# Fitting a nanobody to a UPF0033 domain

A phenylalanine sits in a loop near the start of the target, a UPF0033 domain-containing protein from Bacillota, and the starting design, a 126-residue nanobody, was modelled against that loop. Every structure and every effect on binding described here was computed, not measured.

Target sequence: MVDARGFSCPMPVVMTKKEIEKTKAAQLEVMVDNKVSVENITRFAQNIGYSVEVVKEGEDFKLKLKK

Starting nanobody: EVQLVESGGGLVQPGGSLRLSCAASGFDIEDYYMYWVRQAPGKGLEWVATITSRTNRKYYVDSVKGRFTISRDNAKKSLYLQMNSLRAEDTAVYYCARPNDYYYDSDYWEELFKYRGQGTLVTVSS

In silico complex, binder last:
């Protein structure tokens, strides 16, 4: 799991990319606190073969990435 | 031109308090995530606290939760860090930081805190 809450762009995408490169995980959860990060991580993840489910948790967003 | 100037550091005993200030010029601080980061002797930069743009949500590294408070005064273009119950491990140079406006091509952590001041030294020692 990557917790990227409290960070502005581009850090949440950078953190997600680094975690995927490190673990090569088929499934990953990412927490963010803004919609721009949701959109940017979704675009990045889909481009490299993940499906993305977005769950709103209060004012936060959880992204569930699956290959 | 974007400028950030930190102040309020000093020598304090364990359990003490300090209030750091950051004077910002060249931009409207309410439009940006603003950060406090610190660098302990011989260590890399550590993120400490965030205040979000406009909504003023606040985030802290676990080691300072309940002890430090970030705040912002938009009219004075100032960012603050109230530090209570200080410990020796809080000894560091503290920087306020603003992210870059343009984030294309950057994958590196150091680019996120590109705009920061000279820092203010906080020493927590008996």
């Amino acid at each position: 799991m990557v917790d990227a809450r409290g960070f502005s762009c581009p850090m949440p995408v950078v953190m997600t990319k680094k975690e995927i490169e490190k673990t090569k995980a088929a499934q990953l959860e990412v927490m963010v606190d803004n919609k721009v990060s949701v959109e940017n991580i979704t675009r990045f993840a889909q481009n490299i073969g993940y499906s993305v489910e977005v769950v709103k948790e209060g004012e936060d967003f959880k992204l569930k990435l699956k290959k | 031109e974007v400028q950030l100037v930190e102040s309020g550091g000093g020598l304090v005993q364990p359990g003490g308090s300090l209030r750091l200030s950051c004077a910002a010029s060249g931009f409207d601080i309410e439009d940006y995530y603003m950060y406090w980061v610190r660098q302990a002797p011989g260590k890399g930069l550590e993120w400490v606290a965030t205040i979000t743009s406009r909504t003023n949500r606040k985030y802290y590294v676990d080691s300072v939760k309940g002890r430090f408070t970030i705040s912002r005064d938009n009219a004075k273009k100032s960012l603050y860090l109230q530090m209570n119950s200080l410990r020796a491990e809080d000894t560091a140079v503290y920087y306020c930081a603003r992210p870059n406006d343009y984030y294309y091509d950057s994958d590196y952590w150091e680019e996120l805190f590109k705009y920061r001041g000279q820092g203010t030294l906080v020493t927590v020692s008996s």

Numbering runs sequentially along each chain and follows no antibody scheme. At the start, the nanobody's Tyr33 and Tyr35 (CDR1), Trp47 (framework), and Thr50 and Tyr59 (CDR2) surrounded the target's loop from Arg5 to Ser8, which includes that phenylalanine, Phe7. Arg57 (CDR2) paired with target Asp60, while CDR3 covered target Cys9, Pro10 and Met11.

## 1. Pro99Ser and Trp109Ile

In CDR3, Pro99 grazed target Ser8, and Trp109 rested on target Met11. The swaps were predicted to be tolerated, without benefit, so the starting design stayed.

Ser99 still grazed Ser8, but Ile109 had no lasting contact. The pose shifted, bringing Leu112 onto target Pro10 and Phe113 onto Met11 while Tyr103 lost its packing. These changes may have cancelled out.

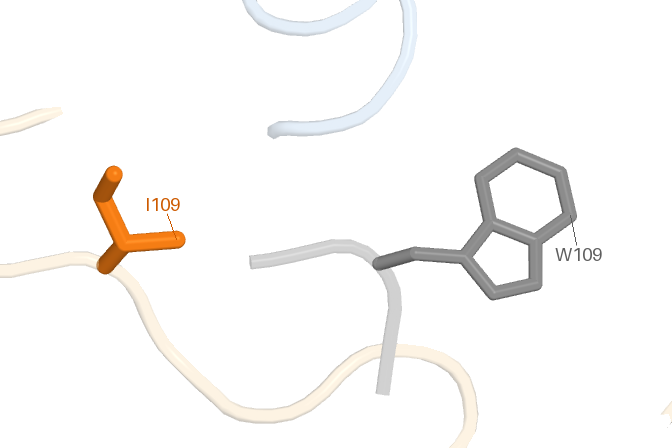
Trp109Ile, with the old binder laid onto the new pose and no target residue near enough to draw; close-ups show old side chains gray, new ones orange and target residues blue. In every panel, a dashed line is a polar contact in that particular model; only those that persist from model to model count as bonds in the text.

## 2. Tyr33Met and Leu112Phe

Tyr33 lay against target Gly6, Phe7, Ser8 and Asp33 and hydrogen-bonded to target Asp33 and Asn34. Leu112, in CDR3, touched target Met11. Predicted affinity was far lower, and the mutant was dropped.

No reliable pose emerged. Methionine lacks tyrosine's flat ring and hydroxyl, a plausible cause, although the bulkier residue at 112 may have contributed.

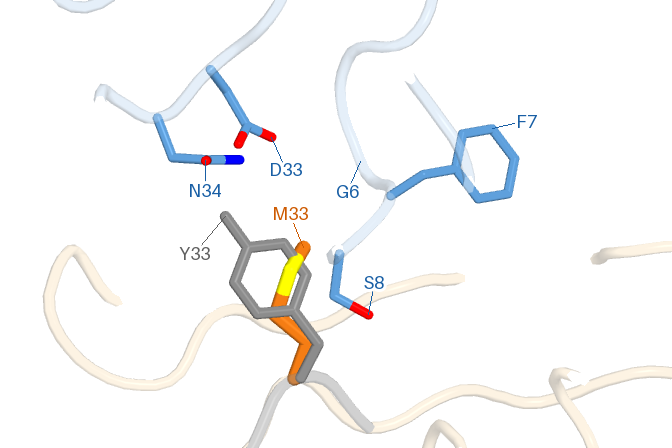
Tyr33Met laid onto the earlier pose, beside target Gly6, Phe7, Ser8, Asp33 and Asn34.

## 3. Pro99Leu and Tyr102Ser

Pro99 only brushed target Ser8, and Tyr102, also in CDR3, had no stable contact. This mutant was superior by the score and became the best design so far.

Leu99 packed against target Met11, as did Phe113, while Tyr103 lost its packing on target Cys9. Ser102 stayed off the target. Leucine probably helped enclose the nonpolar methionine, though neither swap was tested alone.

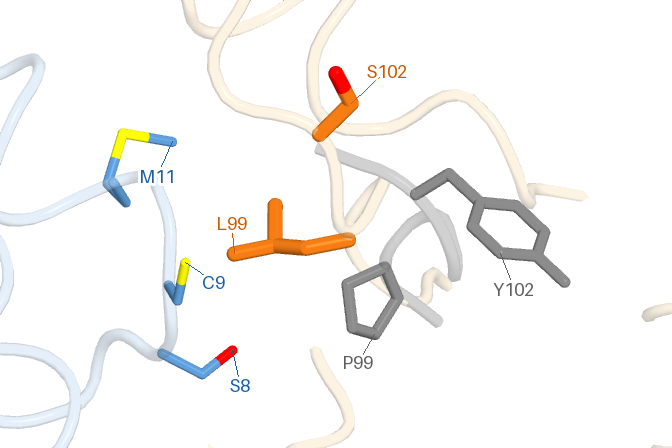
Pro99Leu and Tyr102Ser, with target Ser8, Cys9 and Met11.

## 4. Tyr33His and Thr50Leu

Tyr33 still covered target Gly6 through Ser8 and bonded to target Asp33. Thr50 touched Gly6 and hydrogen-bonded to its backbone. The pair was predicted to be severely damaging and was discarded.

The nanobody could not be placed with confidence. Histidine is shorter than tyrosine and leucine has no hydroxyl, so both hydrogen bonds may have been lost.

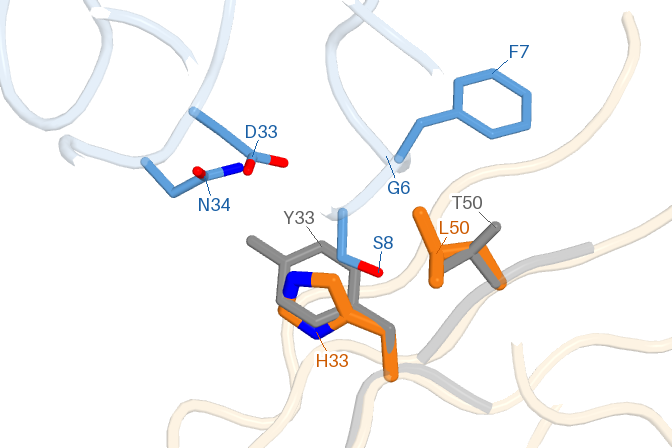
Tyr33His and Thr50Leu laid onto the earlier pose, with target Gly6, Phe7, Ser8, Asp33 and Asn34.

## 5. Asp101Ser and Trp109Leu

Asp101, in CDR3, skimmed target Cys9 and Pro10, while Trp109 now leaned on target Phe7 and Met11. Predicted affinity was essentially unchanged, and neither swap was kept.

Ser101 skimmed the same residues, and Leu109 only just reached Met11. The large tryptophan ring apparently contributed less than its contacts suggested.

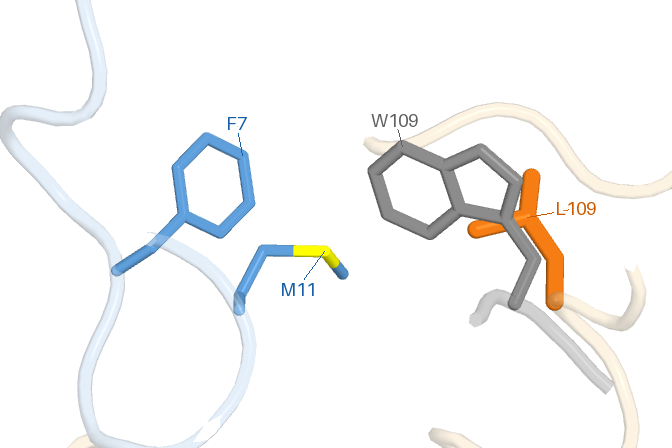
Trp109Leu, with target Phe7 and Met11.

## 6. Tyr33Thr and Tyr59Glu

Both tyrosines hydrogen-bonded to target Asp33 and packed against it and the Phe7 loop, Tyr59 at target Arg5 and Gly6. By the score, the mutant was far inferior, and it was set aside.

It had no dependable pose. Removing both rings probably stripped away packing, and glutamate would have brought a negative charge close to the target's aspartate.

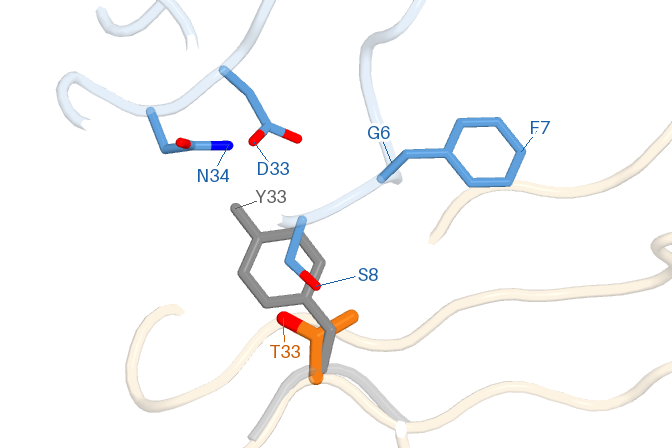
Tyr33Thr laid onto the earlier pose, near target Gly6, Phe7, Ser8, Asp33 and Asn34.

## 7. Asn100Gly and Phe113Lys

Within CDR3, Asn100 lightly touched target Pro10, and Phe113 pressed on target Met11. Predicted affinity was lower, so the best design so far stood.

Neither new residue held a contact, and Trp109 and Leu112 also lost their packing. A charged lysine probably suited the nonpolar cluster around Met11 poorly, and glycine may have loosened CDR3.

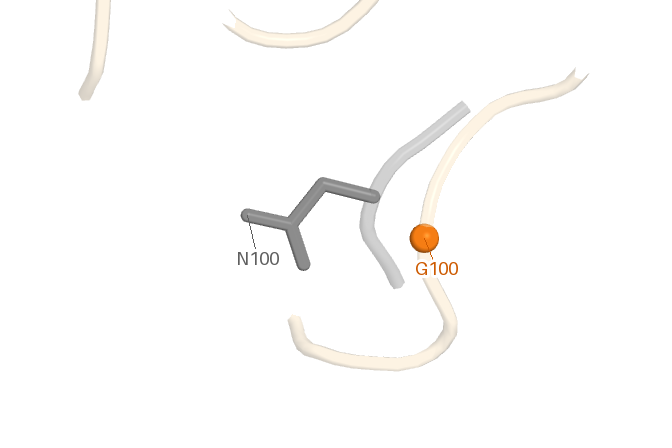
Asn100Gly, with no target residue close enough to draw.

## 8. Tyr108Asp and Lys114Gly

Neither Tyr108 nor Lys114, both in CDR3, touched the target consistently. The swaps were predicted to be advantageous, and both were carried forward.

The new residues made no steady contact either. Leu99 gained packing on target Ser8, while Trp109 left target Phe7 and Met11. These contacts do not readily explain the gain; a change in loop shape or the more negative charge might.

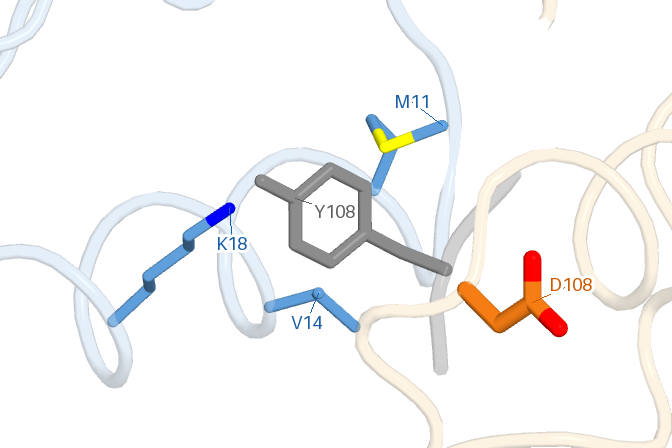
Tyr108Asp, with target Met11, Val14 and Lys18.

## 9. Trp109Leu and Glu111Tyr

By now Trp109 had no persistent target contact, and neither had Glu111 in the same loop. Predicted affinity was higher, making this the best design so far.

Leu109 grazed target Met11 and Tyr111 found no steady partner, leaving the cause unclear. Trp109Leu had brought no gain in mutant 5, so the accompanying swap or the altered CDR3 presumably mattered.

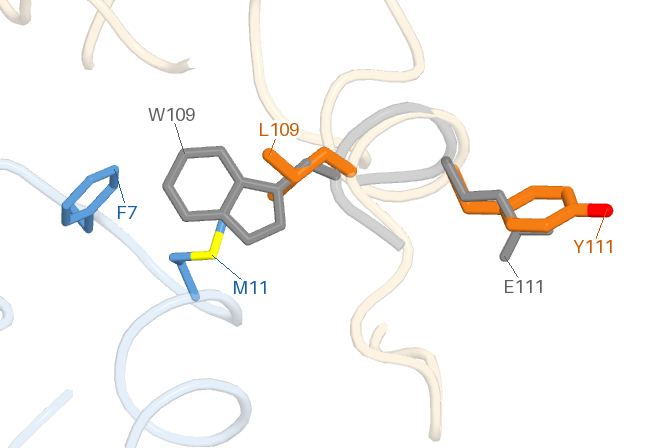
Trp109Leu and Glu111Tyr, with target Phe7 and Met11.

## 10. Leu112Ile and Phe113Leu

Leu112 lay against Met11 and Val14 of the target's helix, and Phe113 against Met11. The swaps were predicted to be highly damaging and were not kept.

Ile112 retained both contacts and added target Pro10, but Leu113 lost touch. Leu99 also lost its packing, and a salt bridge from the nanobody's Asp107 to target Lys18 disappeared. Both replacements were hydrophobic, which suggests that this cluster depended on side-chain shape as well.

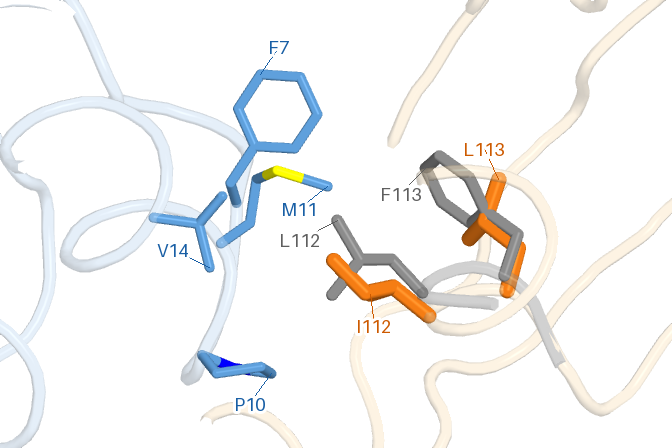
Leu112Ile and Phe113Leu, with target Phe7, Pro10, Met11 and Val14.

## 11. Arg57Tyr and Tyr59Leu

Arg57 formed a salt bridge with target Asp60, while Tyr59 covered target Arg5 and Gly6 and bonded to target Asp33. The mutant was rejected with much lower predicted affinity.

The nanobody adopted a different pose, with Tyr57 on target Lys35 and Glu39, and Leu59 on target Asn34 and Val36. Losing the charge and the hydroxyl that engaged the aspartates probably unseated CDR2, and the new contacts did not compensate.

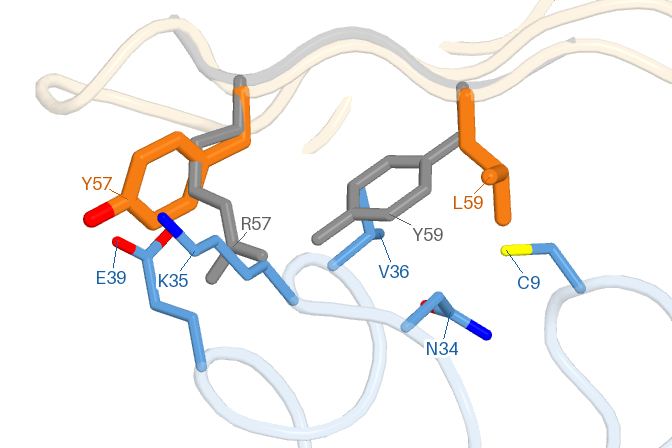
Arg57Tyr and Tyr59Leu, with the old binder laid onto the new pose, near target Asn34, Lys35, Val36 and Glu39.

## 12. Asn100Phe and Ser106Val

Asn100 brushed target Cys9 and Pro10, and Ser106, further along CDR3, brushed target Val14. By the score the mutant was about level with the best design so far, which stayed.

Both new side chains remained just as peripheral. Tyr33 regained its bond to target Asn34, and Tyr104 met target Val13 and Asn40. Perhaps offsetting this, Leu99 lost its packing on target Ser8, and Asp105 its salt bridge to target Lys17.

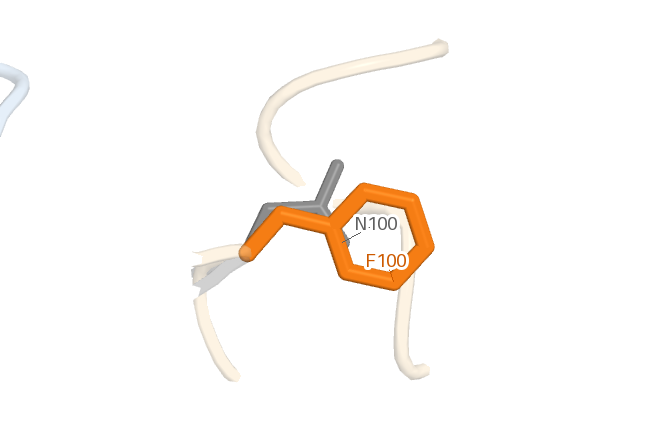
Asn100Phe, with no target residue within drawing range.

## 13. Thr50Glu and Thr52Arg

In CDR2, Thr50 hydrogen-bonded to the backbone of target Gly6, and Thr52 made glancing contact with target Asp33. Predicted affinity was far lower, and the pair was abandoned.

No trustworthy pose was found. Long, charged side chains probably could not fit where the small threonines had approached the target, though either swap could have been responsible.

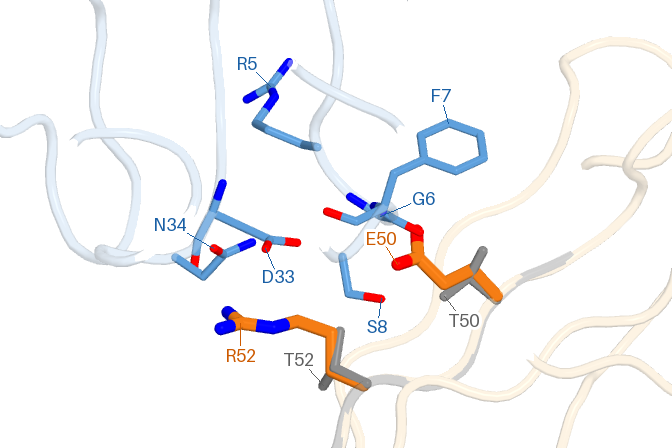
Thr50Glu and Thr52Arg laid onto the earlier pose, with target Arg5 through Ser8, Asp33 and Asn34.

## 14. Asn100Phe and Leu112Arg

Asn100 sat at the fringe of target Cys9 and Pro10, while Leu112 covered target Met11 and Val14. This mutant was greatly inferior by the score and went no further.

Phe100 grazed Pro10, and Arg112 lay on Pro10 and Met11. Phe113 left Met11, Leu99 lost its packing on target Ser8, and Asp107's bridge to target Lys18 broke. Since Asn100Phe was tolerated in mutant 12, the likelier cause was arginine's charge and length within a nonpolar cluster.

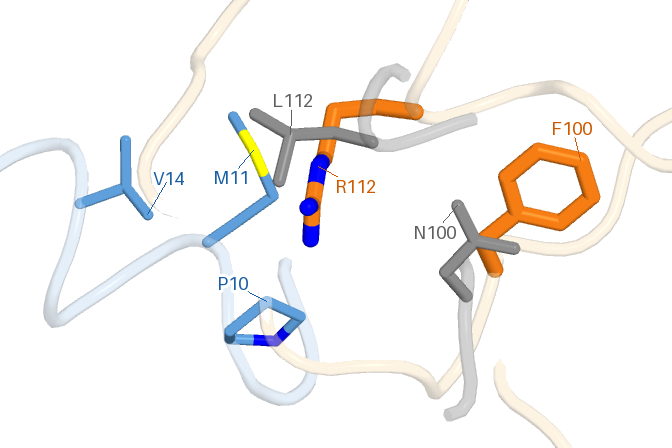
Asn100Phe and Leu112Arg, with target Pro10, Met11 and Val14.

## 15. Tyr35Asn and Tyr59Arg

Tyr35 rested on target Phe7 and hydrogen-bonded to the backbone and side chain of target Ser8. Tyr59 engaged target Arg5, Gly6 and Asp33. The swaps were predicted to be very damaging and were left behind.

The complex had no convincing pose. Asparagine was probably too short to reach Ser8, and arginine may have been repelled by the target's Arg5.

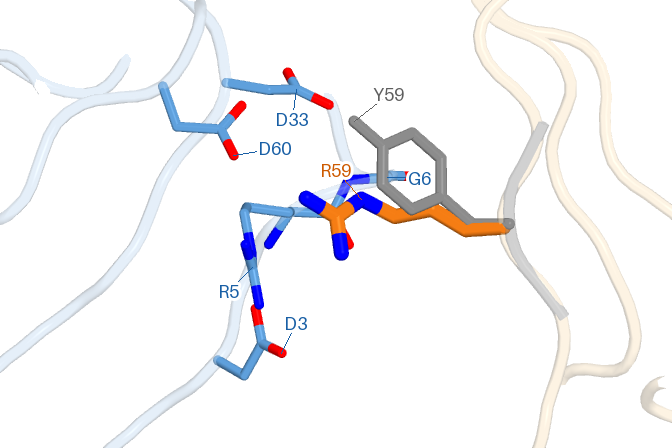
Tyr59Arg laid onto the earlier pose, with target Asp3, Arg5, Gly6, Asp33 and Asp60.

## 16. Leu99Pro and Leu109Tyr

Leu99 packed against target Ser8 and Met11, whereas Leu109 scarcely reached Met11. Predicted affinity was much lower, and both leucines were retained.

Pro99 merely grazed Ser8, although Tyr109 settled on Met11. Leu112 traded target Val14 for target Phe7, Tyr35 lost its packing on Phe7, and Asp107 lost its bridge to target Lys18. Together with mutant 3, this suggests that leucine's reach mattered at 99, though a second swap accompanied it each time.

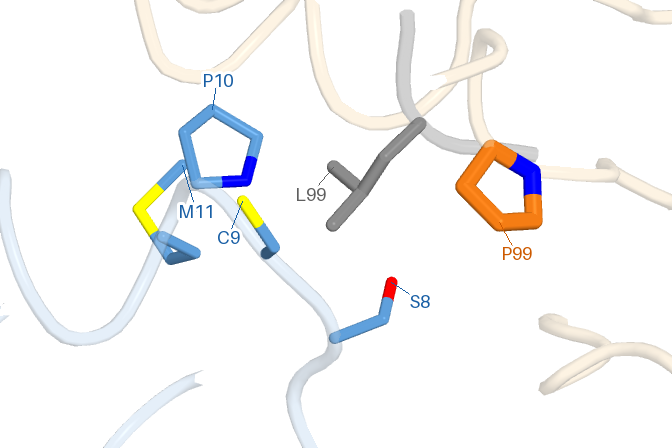
Leu99Pro, with target Ser8, Cys9, Pro10 and Met11.

## The resulting design and what the target wants

The best design overall was mutant 9, which carried Pro99Leu, Tyr102Ser, Tyr108Asp, Trp109Leu, Glu111Tyr and Lys114Gly, all in CDR3. Its predicted affinity was far higher than the starting design's, and its interface was modelled with confidence.

Final nanobody: EVQLVESGGGLVQPGGSLRLSCAASGFDIEDYYMYWVRQAPGKGLEWVATITSRTNRKYYVDSVKGRFTISRDNAKKSLYLQMNSLRAEDTAVYYCARLNDSYYDSDDLEYLFGYRGQGTLVTVSS

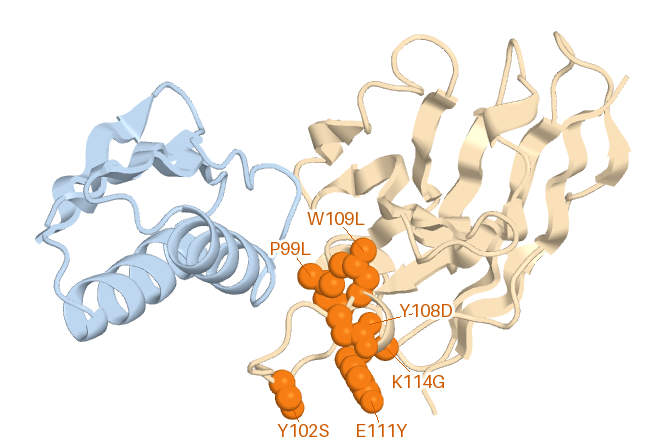
The whole final complex, with the target pale blue, the nanobody pale orange and the side chains that differ from the start as orange spheres.

Around the target's Phe7 loop, the predictions favored side chains that both pack and hydrogen-bond: tyrosines at nanobody positions 33, 35 and 59, and a small threonine at 50. Trp47 lay on Phe7, and Arg57 supplied a positive charge for target Asp60.

Around target Met11, they favored a closely fitted nonpolar cluster of Leu99, Leu112 and Phe113. Nearby, Tyr103 covered target Pro10 and Val13, while Asp105 and Asp107 paired with target Lys17 and Lys18.

The predictions argued against replacing the anchoring tyrosines, putting larger side chains at 50, or adding charge to or reshaping the residues at 112 and 113, although all this evidence came from paired swaps. They favored keeping that core and varying CDR3 positions with little or no target contact, which is where every predicted gain arose.